Scientist: This site on the SMI1/KNR4 family protein from Myroides mixes aromatic and aliphatic side chains with acidic ones, so a binder must contend with both greasy surface and charge.

The target is: MKYKFSKYKISNSVLYDIDVEDDDFYPITLLRFSYWTPQIIQQLIDGVLSTKDSDKEYKYQTEGDDLYIYSNDYGVQFFDLNTQKQDADLVLPHDTFIDFLKDFKAFVETNS

The starting design, a 67-residue minibinder, is: NKRDLTKQEVHDIKMVRGMFKWILKNPKKATGEQISRAYKAYDRLAKKYPDLAPDIKEVFEKDFLNQ

Computed backbone of the complex, before any changes:
């Protein structure tokens, strides 16, 4: 998965964009609808990691009800809440999504 | 006067940005109607938040409108 981060500022607020090269990964870009700090990104990393080799589940929904994330031992499922489709729009291995989140966390840390 | 944005303001800005980002990524698929709706949404956004309008205009022109 190839992705790109950017930032922009409106008034006192720094905001982030996420872009993906392959449209099959478009659900990742819906993460842009949440407010991100390094701490919140780390909570997602920890949550997803806790479901690997485990019977634990982790659930996260973006503000504005655009994206729902469900993680279990199988992997990480992404649901675009705007499509009215009930199937996952993307499934990623845990490590693939965790690597993405680590890169995003580093970008936010550097650009905040 | 600079201030922090509310969650609703951030969401509204990002929704309109998403419309322009899709148009720019899909120049051969984007219809005149979709482009018109994006510009109308941009105009409504600036009118809804007049104190943010200069910053919104600057960011949108840099990222989308002067392309």
């Amino acid at each position: 998965m190839k992705y790109k981060f950017s930032k922009y500022k409106i008034s006192n607020s720094v905001l982030y964009d996420i872009d993906v090269e392959d449209d099959d990964f478009y659900p990742i870009t819906l993460l842009r609808f949440s407010y991100w700090t390094p701490q919140i990104i780390q909570q997602l990393i920890d949550g997803v990691l806790s479901t690997k080799d485990s019977d634990k589940e982790y659930k996260y929904q973006t503000e504005g009800d655009d994206l729902y994330i469900y993680s279990n031992d199988y992997g990480v499922q992404f649901f675009d809440l705007n499509t009215q489709k009930q199937d996952a729009d993307l499934v990623l291995p845990h490590d693939t999504f965790i690597d993405f989140l680590k890169d995003f966390k580093a970008f936010v840390e550097t650009n905040s | 006067n600079k201030r922090d944005l509310t969650k609703q303001e951030v969401h509204d800005i990002k929704m309109v940005r998403g419309m322009f980002k899709w148009i720019l990524k899909n120049p051969k698929k984007a219809t005149g109607e979709q482009i018109s709706r994006a510009y109308k949404a941009y105009d409504r956004l600036a009118k809804k938040y007049p104190d943010l309008a200069p910053d919104i205009k600057e960011v949108f022109e840099k990222d989308f409108l002067n392309q």

How is each substitution judged?

Colleague: Against the reference, meaning the best design so far. Both the structures and the outcomes are computed, and no assay stands behind any verdict.

Scientist: Is the K7H variant worth pursuing for binding?

Colleague: Yes, it is predicted to bind better and becomes the reference. In the binder's first helix, Lys7 forms a salt bridge with target Glu63 and a backbone hydrogen bond to target Tyr35. His7 still rests against both, but trades those bonds for a hydrogen bond to Glu63. That exchange does not obviously explain the gain.

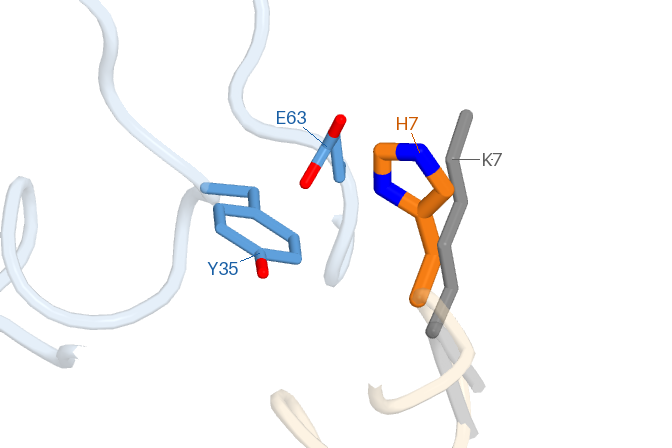
K7H, with the old side chain gray, the new one orange, and target Tyr35 and Glu63 blue. Here and below, any dashes link polar atoms that lie close in one sampled model; the discussion ignores those that don't recur across predictions.

Scientist: Does K21R improve complementarity with the target?

Colleague: No, predicted binding worsens. Lys21, on the binder's first helix, pairs with target Asp17 and Asp19, close to target Arg32. The variant cannot be placed reliably, so poor fit of the bulkier charged group is only a guess.

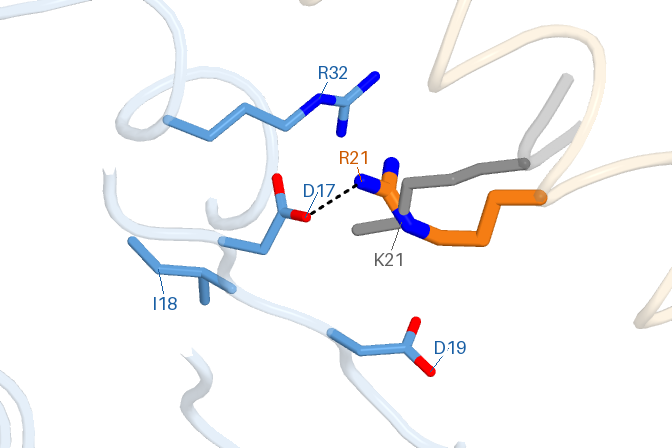
K21R beside target Asp17, Asp19 and Arg32.

Scientist: What is your verdict on R17E: a help, a hindrance, or neither?

Colleague: A large hindrance, as modelled. The binder's Arg17, also in the first helix, lies against target Tyr8 and pairs with target Asp17. The variant's pose is uncertain, but Asp17 would plausibly repel a glutamate.

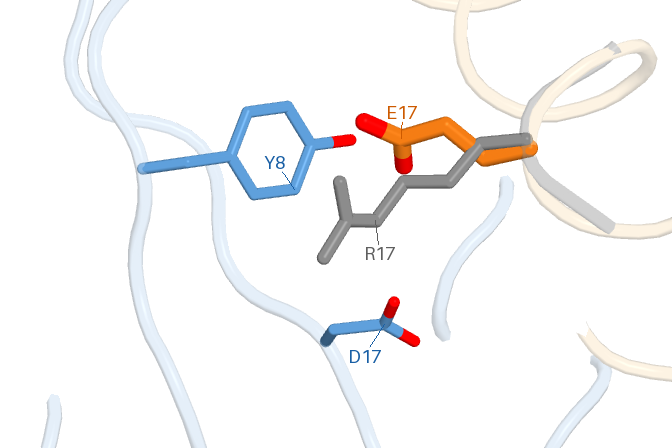
R17E laid onto the earlier design's pose, with target Tyr8 and Asp17.

Scientist: Is R17I worth pursuing?

Colleague: Yes, it is predicted to bind far better and is carried forward. Ile17 gives up the salt bridge but touches target Tyr8 and Phe33. Binder Phe64 also reaches Tyr8, while binder His11 loses contact with target Gly64. Nonpolar packing against these rings appears to be worth more than the charge pair.

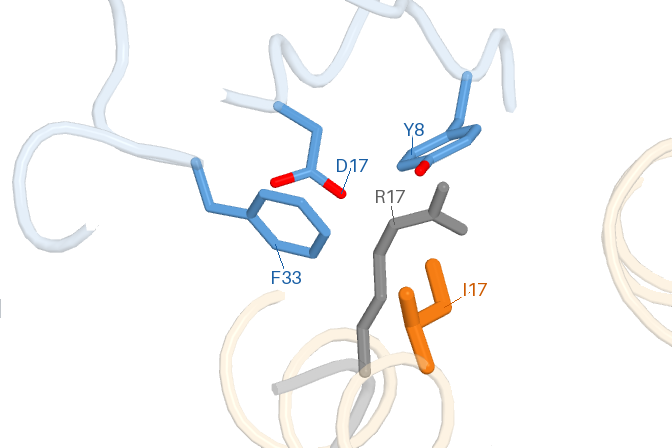
R17I among target Tyr8, Asp17 and Phe33.

Scientist: Does R3K improve the fit at the interface?

Colleague: No, computed binding worsens. In the binder's opening loop, Lys3 retains the backbone hydrogen bond to target Ser11 but loses the one to target Asn12. These bonds use the binder's main chain, so they do not clearly explain a side-chain preference.

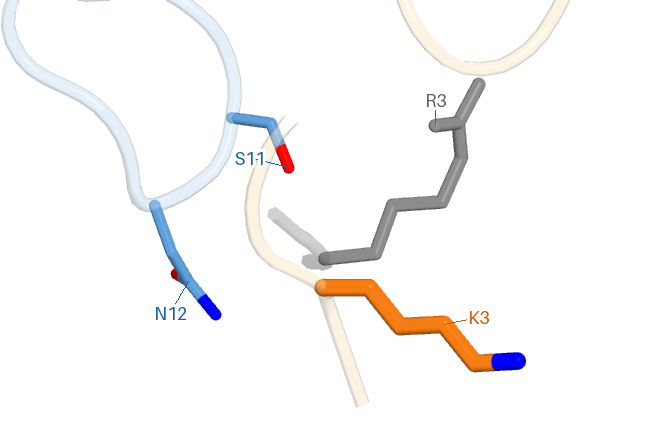
R3K near target Ser11 and Asn12.

Scientist: Is V59I a help, a hindrance, or neither?

Colleague: A predicted hindrance. From the binder's third helix, either residue contacts target Tyr8 and Ile10. The extra carbon may crowd them, and binder Lys2 now approaches the like-charged target Lys9, but neither cause is established.

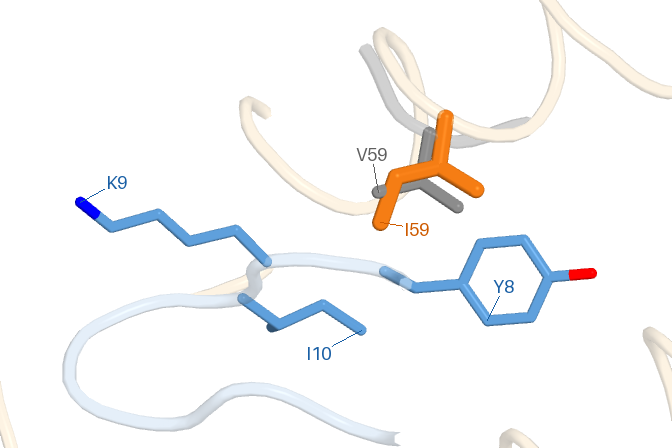
V59I with target Tyr8, Lys9 and Ile10.

Scientist: Does the K21N variant merit pursuing?

Colleague: No, it is expected to bind worse. The salt bridges to target Asp17 and Asp19 give way to a hydrogen bond from Asn21 to Asp17. Although binder Lys25 picks up Asp19, a short neutral amide seems a poorer partner for this acidic patch.

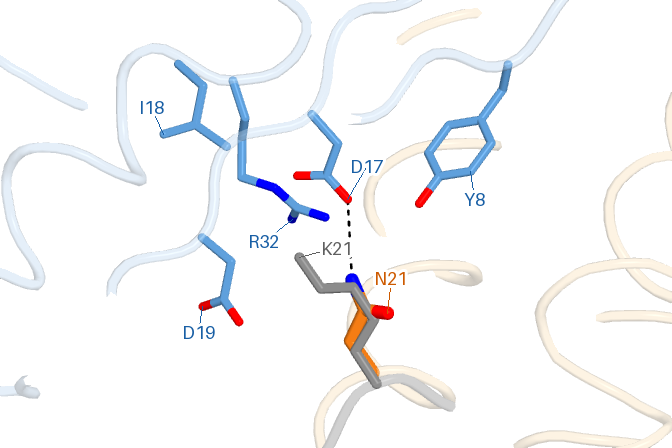
K21N near target Asp17, Asp19 and Arg32.

Scientist: Does V10F improve complementarity?

Colleague: No, modelled binding worsens. Phe10, in the binder's first helix, meets the same target residues as valine: Leu15, Phe33 and Tyr35. Binder His7 loses Tyr35 while binder Asp63 gains target Tyr8, suggesting that the large ring shifts the fit.

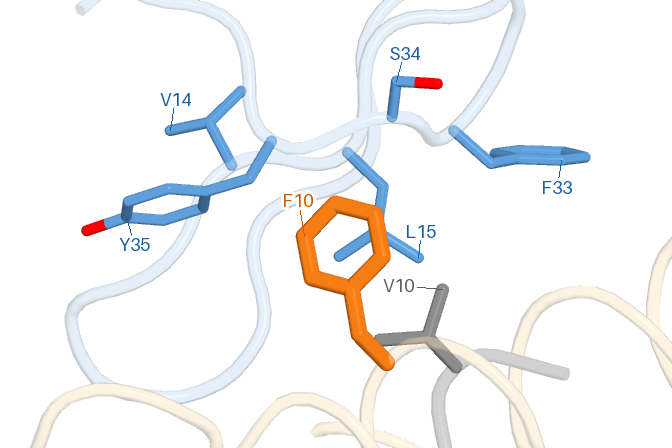
V10F among target Leu15, Phe33 and Tyr35.

Scientist: Does K2Q help, hinder, or neither?

Colleague: Neither, by prediction. In the binder's opening loop, Gln2 leans on target Ser11 as lysine does and adds a hydrogen bond to the backbone of target Asn12, with no evident benefit. The reference keeps Lys2.

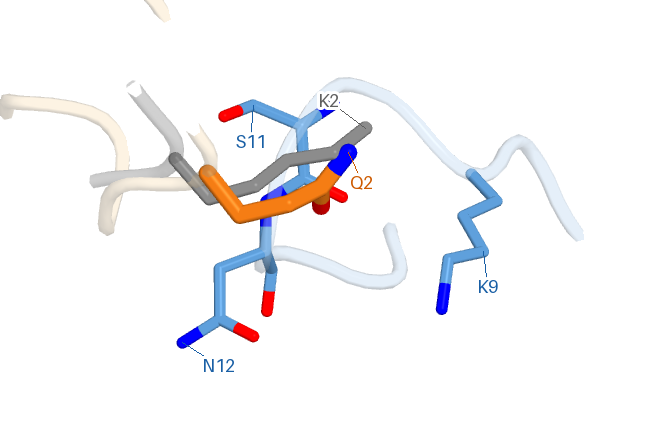
K2Q beside target Lys9, Ser11 and Asn12.

Scientist: Is K2M worth pursuing?

Colleague: Not for binding, which is predicted to be unchanged. Met2 only grazes target Ser11 and Asn12. With lysine, glutamine and methionine faring alike, this side chain probably contributes little.

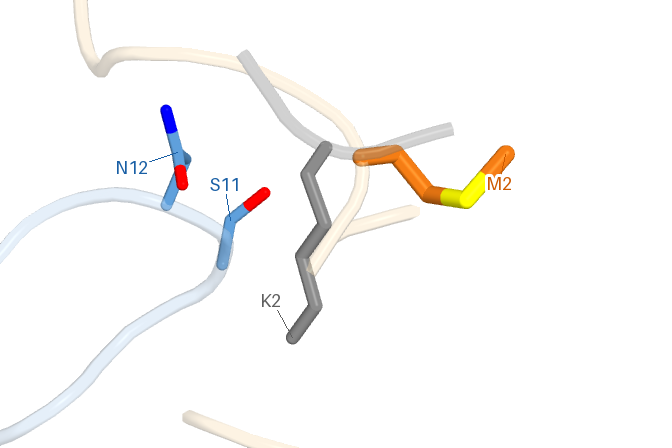
K2M with target Ser11 and Asn12.

Scientist: Does H7R make a better match with the target?

Colleague: No, computed binding is about the same, so His7 stays. In the current reference, histidine rests on target Tyr35, whereas arginine lies against target Glu63 and forms a salt bridge with it. The two arrangements may be of similar value.

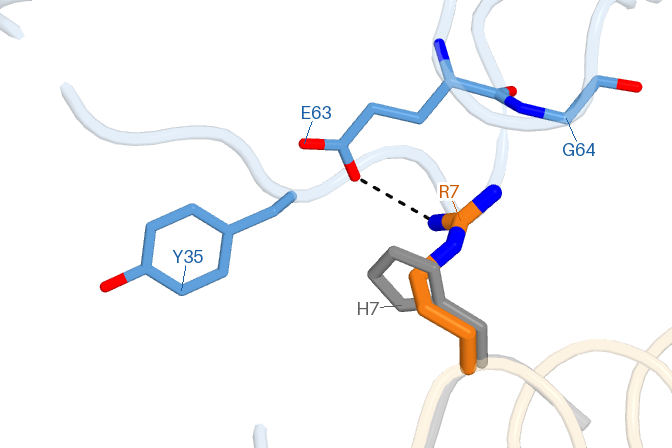
H7R near target Tyr35, Glu63 and Gly64.

Scientist: What is your verdict on L5S?

Colleague: A large predicted hindrance. Leu5 reaches from the binder's opening loop to target Ile10, Ser13 and Leu15. Serine keeps the backbone hydrogen bond to Ser13 and adds one to target Tyr35, but the packing disappears, and binder Ile56 loses Ile10 too. Hydrogen bonding apparently cannot replace the leucine's cover of this greasy surface.

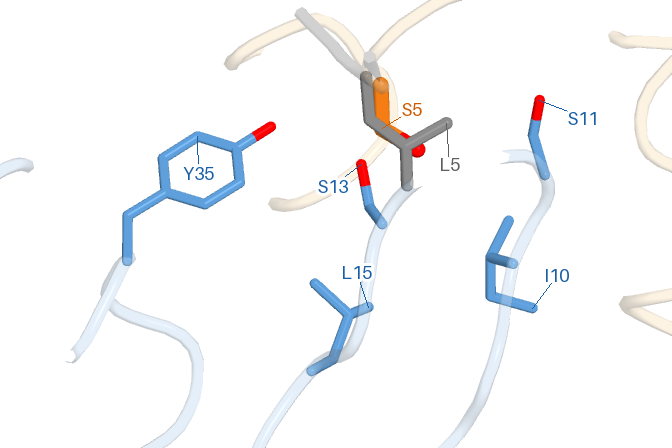
L5S among target Ile10, Ser13, Leu15 and Tyr35.

Scientist: Is the L52Y variant worth taking further?

Colleague: No, it is expected to bind far worse. Leu52, in the binder's third helix, touches target Ile10. Tyrosine keeps that contact and reaches target Ser11, while binder Lys2 gains a backbone hydrogen bond to target Asn12. These contacts do not explain the drop, though the ring may be too bulky here.

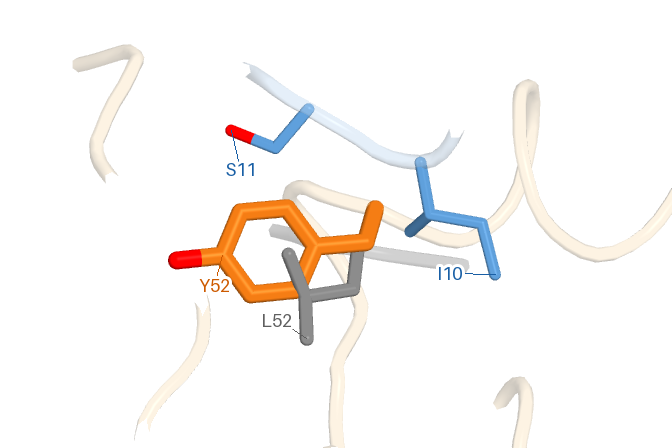
L52Y beside target Ile10 and Ser11.

Scientist: Does R3Q improve complementarity?

Colleague: No, predicted binding is unchanged, and Arg3 stays. Gln3 rests on target Tyr35 and gives up the backbone bonds to target Ser11 and Asn12, which now hydrogen-bond to binder Asp4. Binder Lys2 leaves Ser11, and binder Leu5 loses its backbone bond to target Ser13. The loop seems able to settle into another, comparable arrangement.

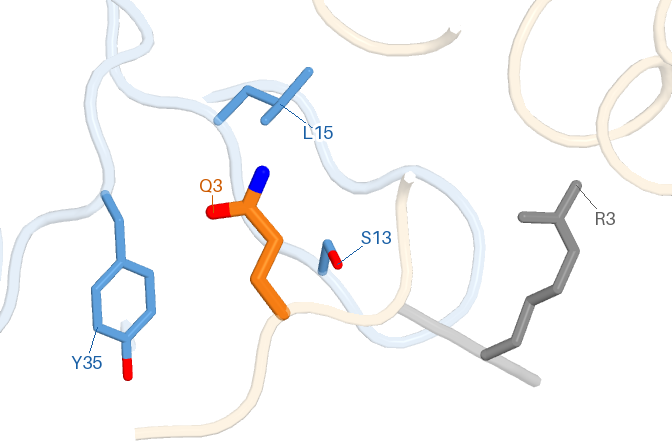
R3Q, with the old binder laid onto the new pose, near target Ser13, Leu15 and Tyr35.

Scientist: Is K14M a help, a hindrance, or neither?

Colleague: A help, as modelled, and it joins the reference. Lys14, in the binder's first helix, touches target Phe33 and pairs with target Asp66. Methionine loses that salt bridge but nestles among target Tyr8, Leu15, Asp17, Arg32 and Phe33, while binder Lys21 gains packing against Asp17. A flexible nonpolar chain probably fills this space better.

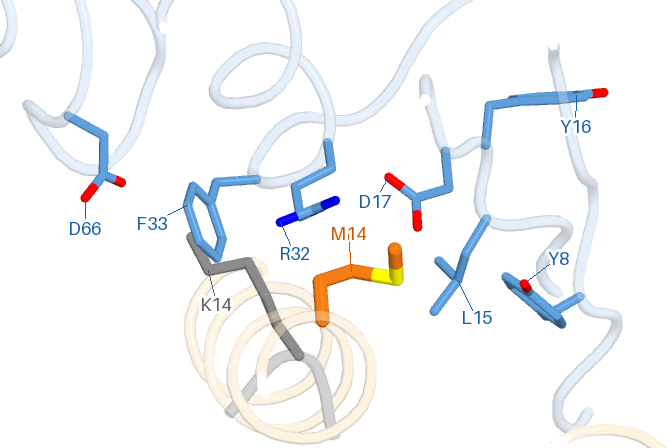
K14M among target Tyr8, Leu15, Asp17, Arg32, Phe33 and Asp66.

Scientist: Is G18R worth pursuing?

Colleague: Not for binding, which is computed to be about the same. Gly18, on the binder's first helix, only brushes target Arg32. Arginine lies against Arg32 and target Phe33 but brings like charges together, and binder Lys25 loses its hydrogen bond to the backbone of target Glu21. Gains and costs may cancel, and Gly18 stays.

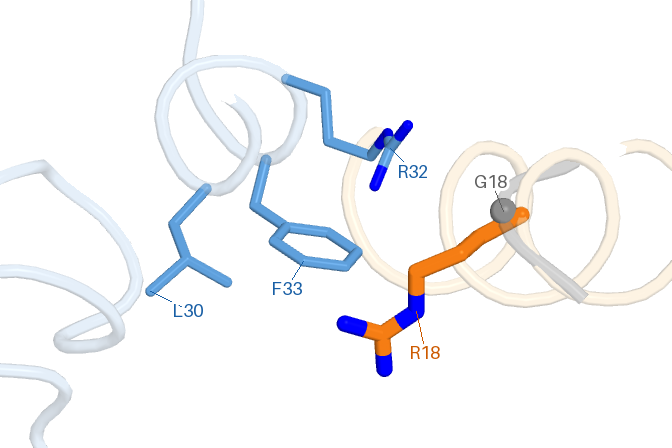
G18R near target Leu30, Arg32 and Phe33.

Scientist: Which design is best overall?

Colleague: K7H/K14M/R17I, which has a confidently modelled interface and is predicted to bind far better than the start.

Its sequence is: NKRDLTHQEVHDIMMVIGMFKWILKNPKKATGEQISRAYKAYDRLAKKYPDLAPDIKEVFEKDFLNQ

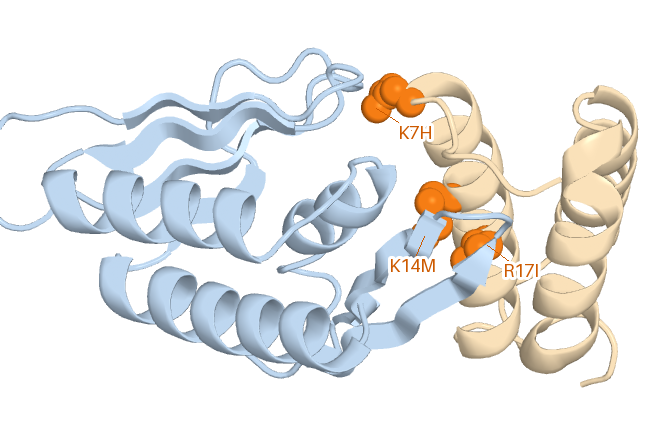
The final complex, with the target pale blue, the binder pale orange, and the K7H/K14M/R17I side chains as orange spheres.

Scientist: What does this target want from a binder?

Colleague: The predictions favor a nonpolar core of moderately sized side chains. Binder Met14 and Ile17 cover the area around target Tyr8 and Phe33, while binder Leu5, Val10, Leu52 and Val59 extend that cover over target Ile10, Leu15 and Tyr35. Around the core, they favor lysine at binder position 21, facing target Asp17 and Asp19, and histidine or arginine at 7. Binder position 2 is tolerant, and position 3 accepts arginine or glutamine.

They disfavor glutamate at binder position 17, serine at 5, lysine at 3, arginine or asparagine at 21, and the larger side chains tried at 10, 52 and 59.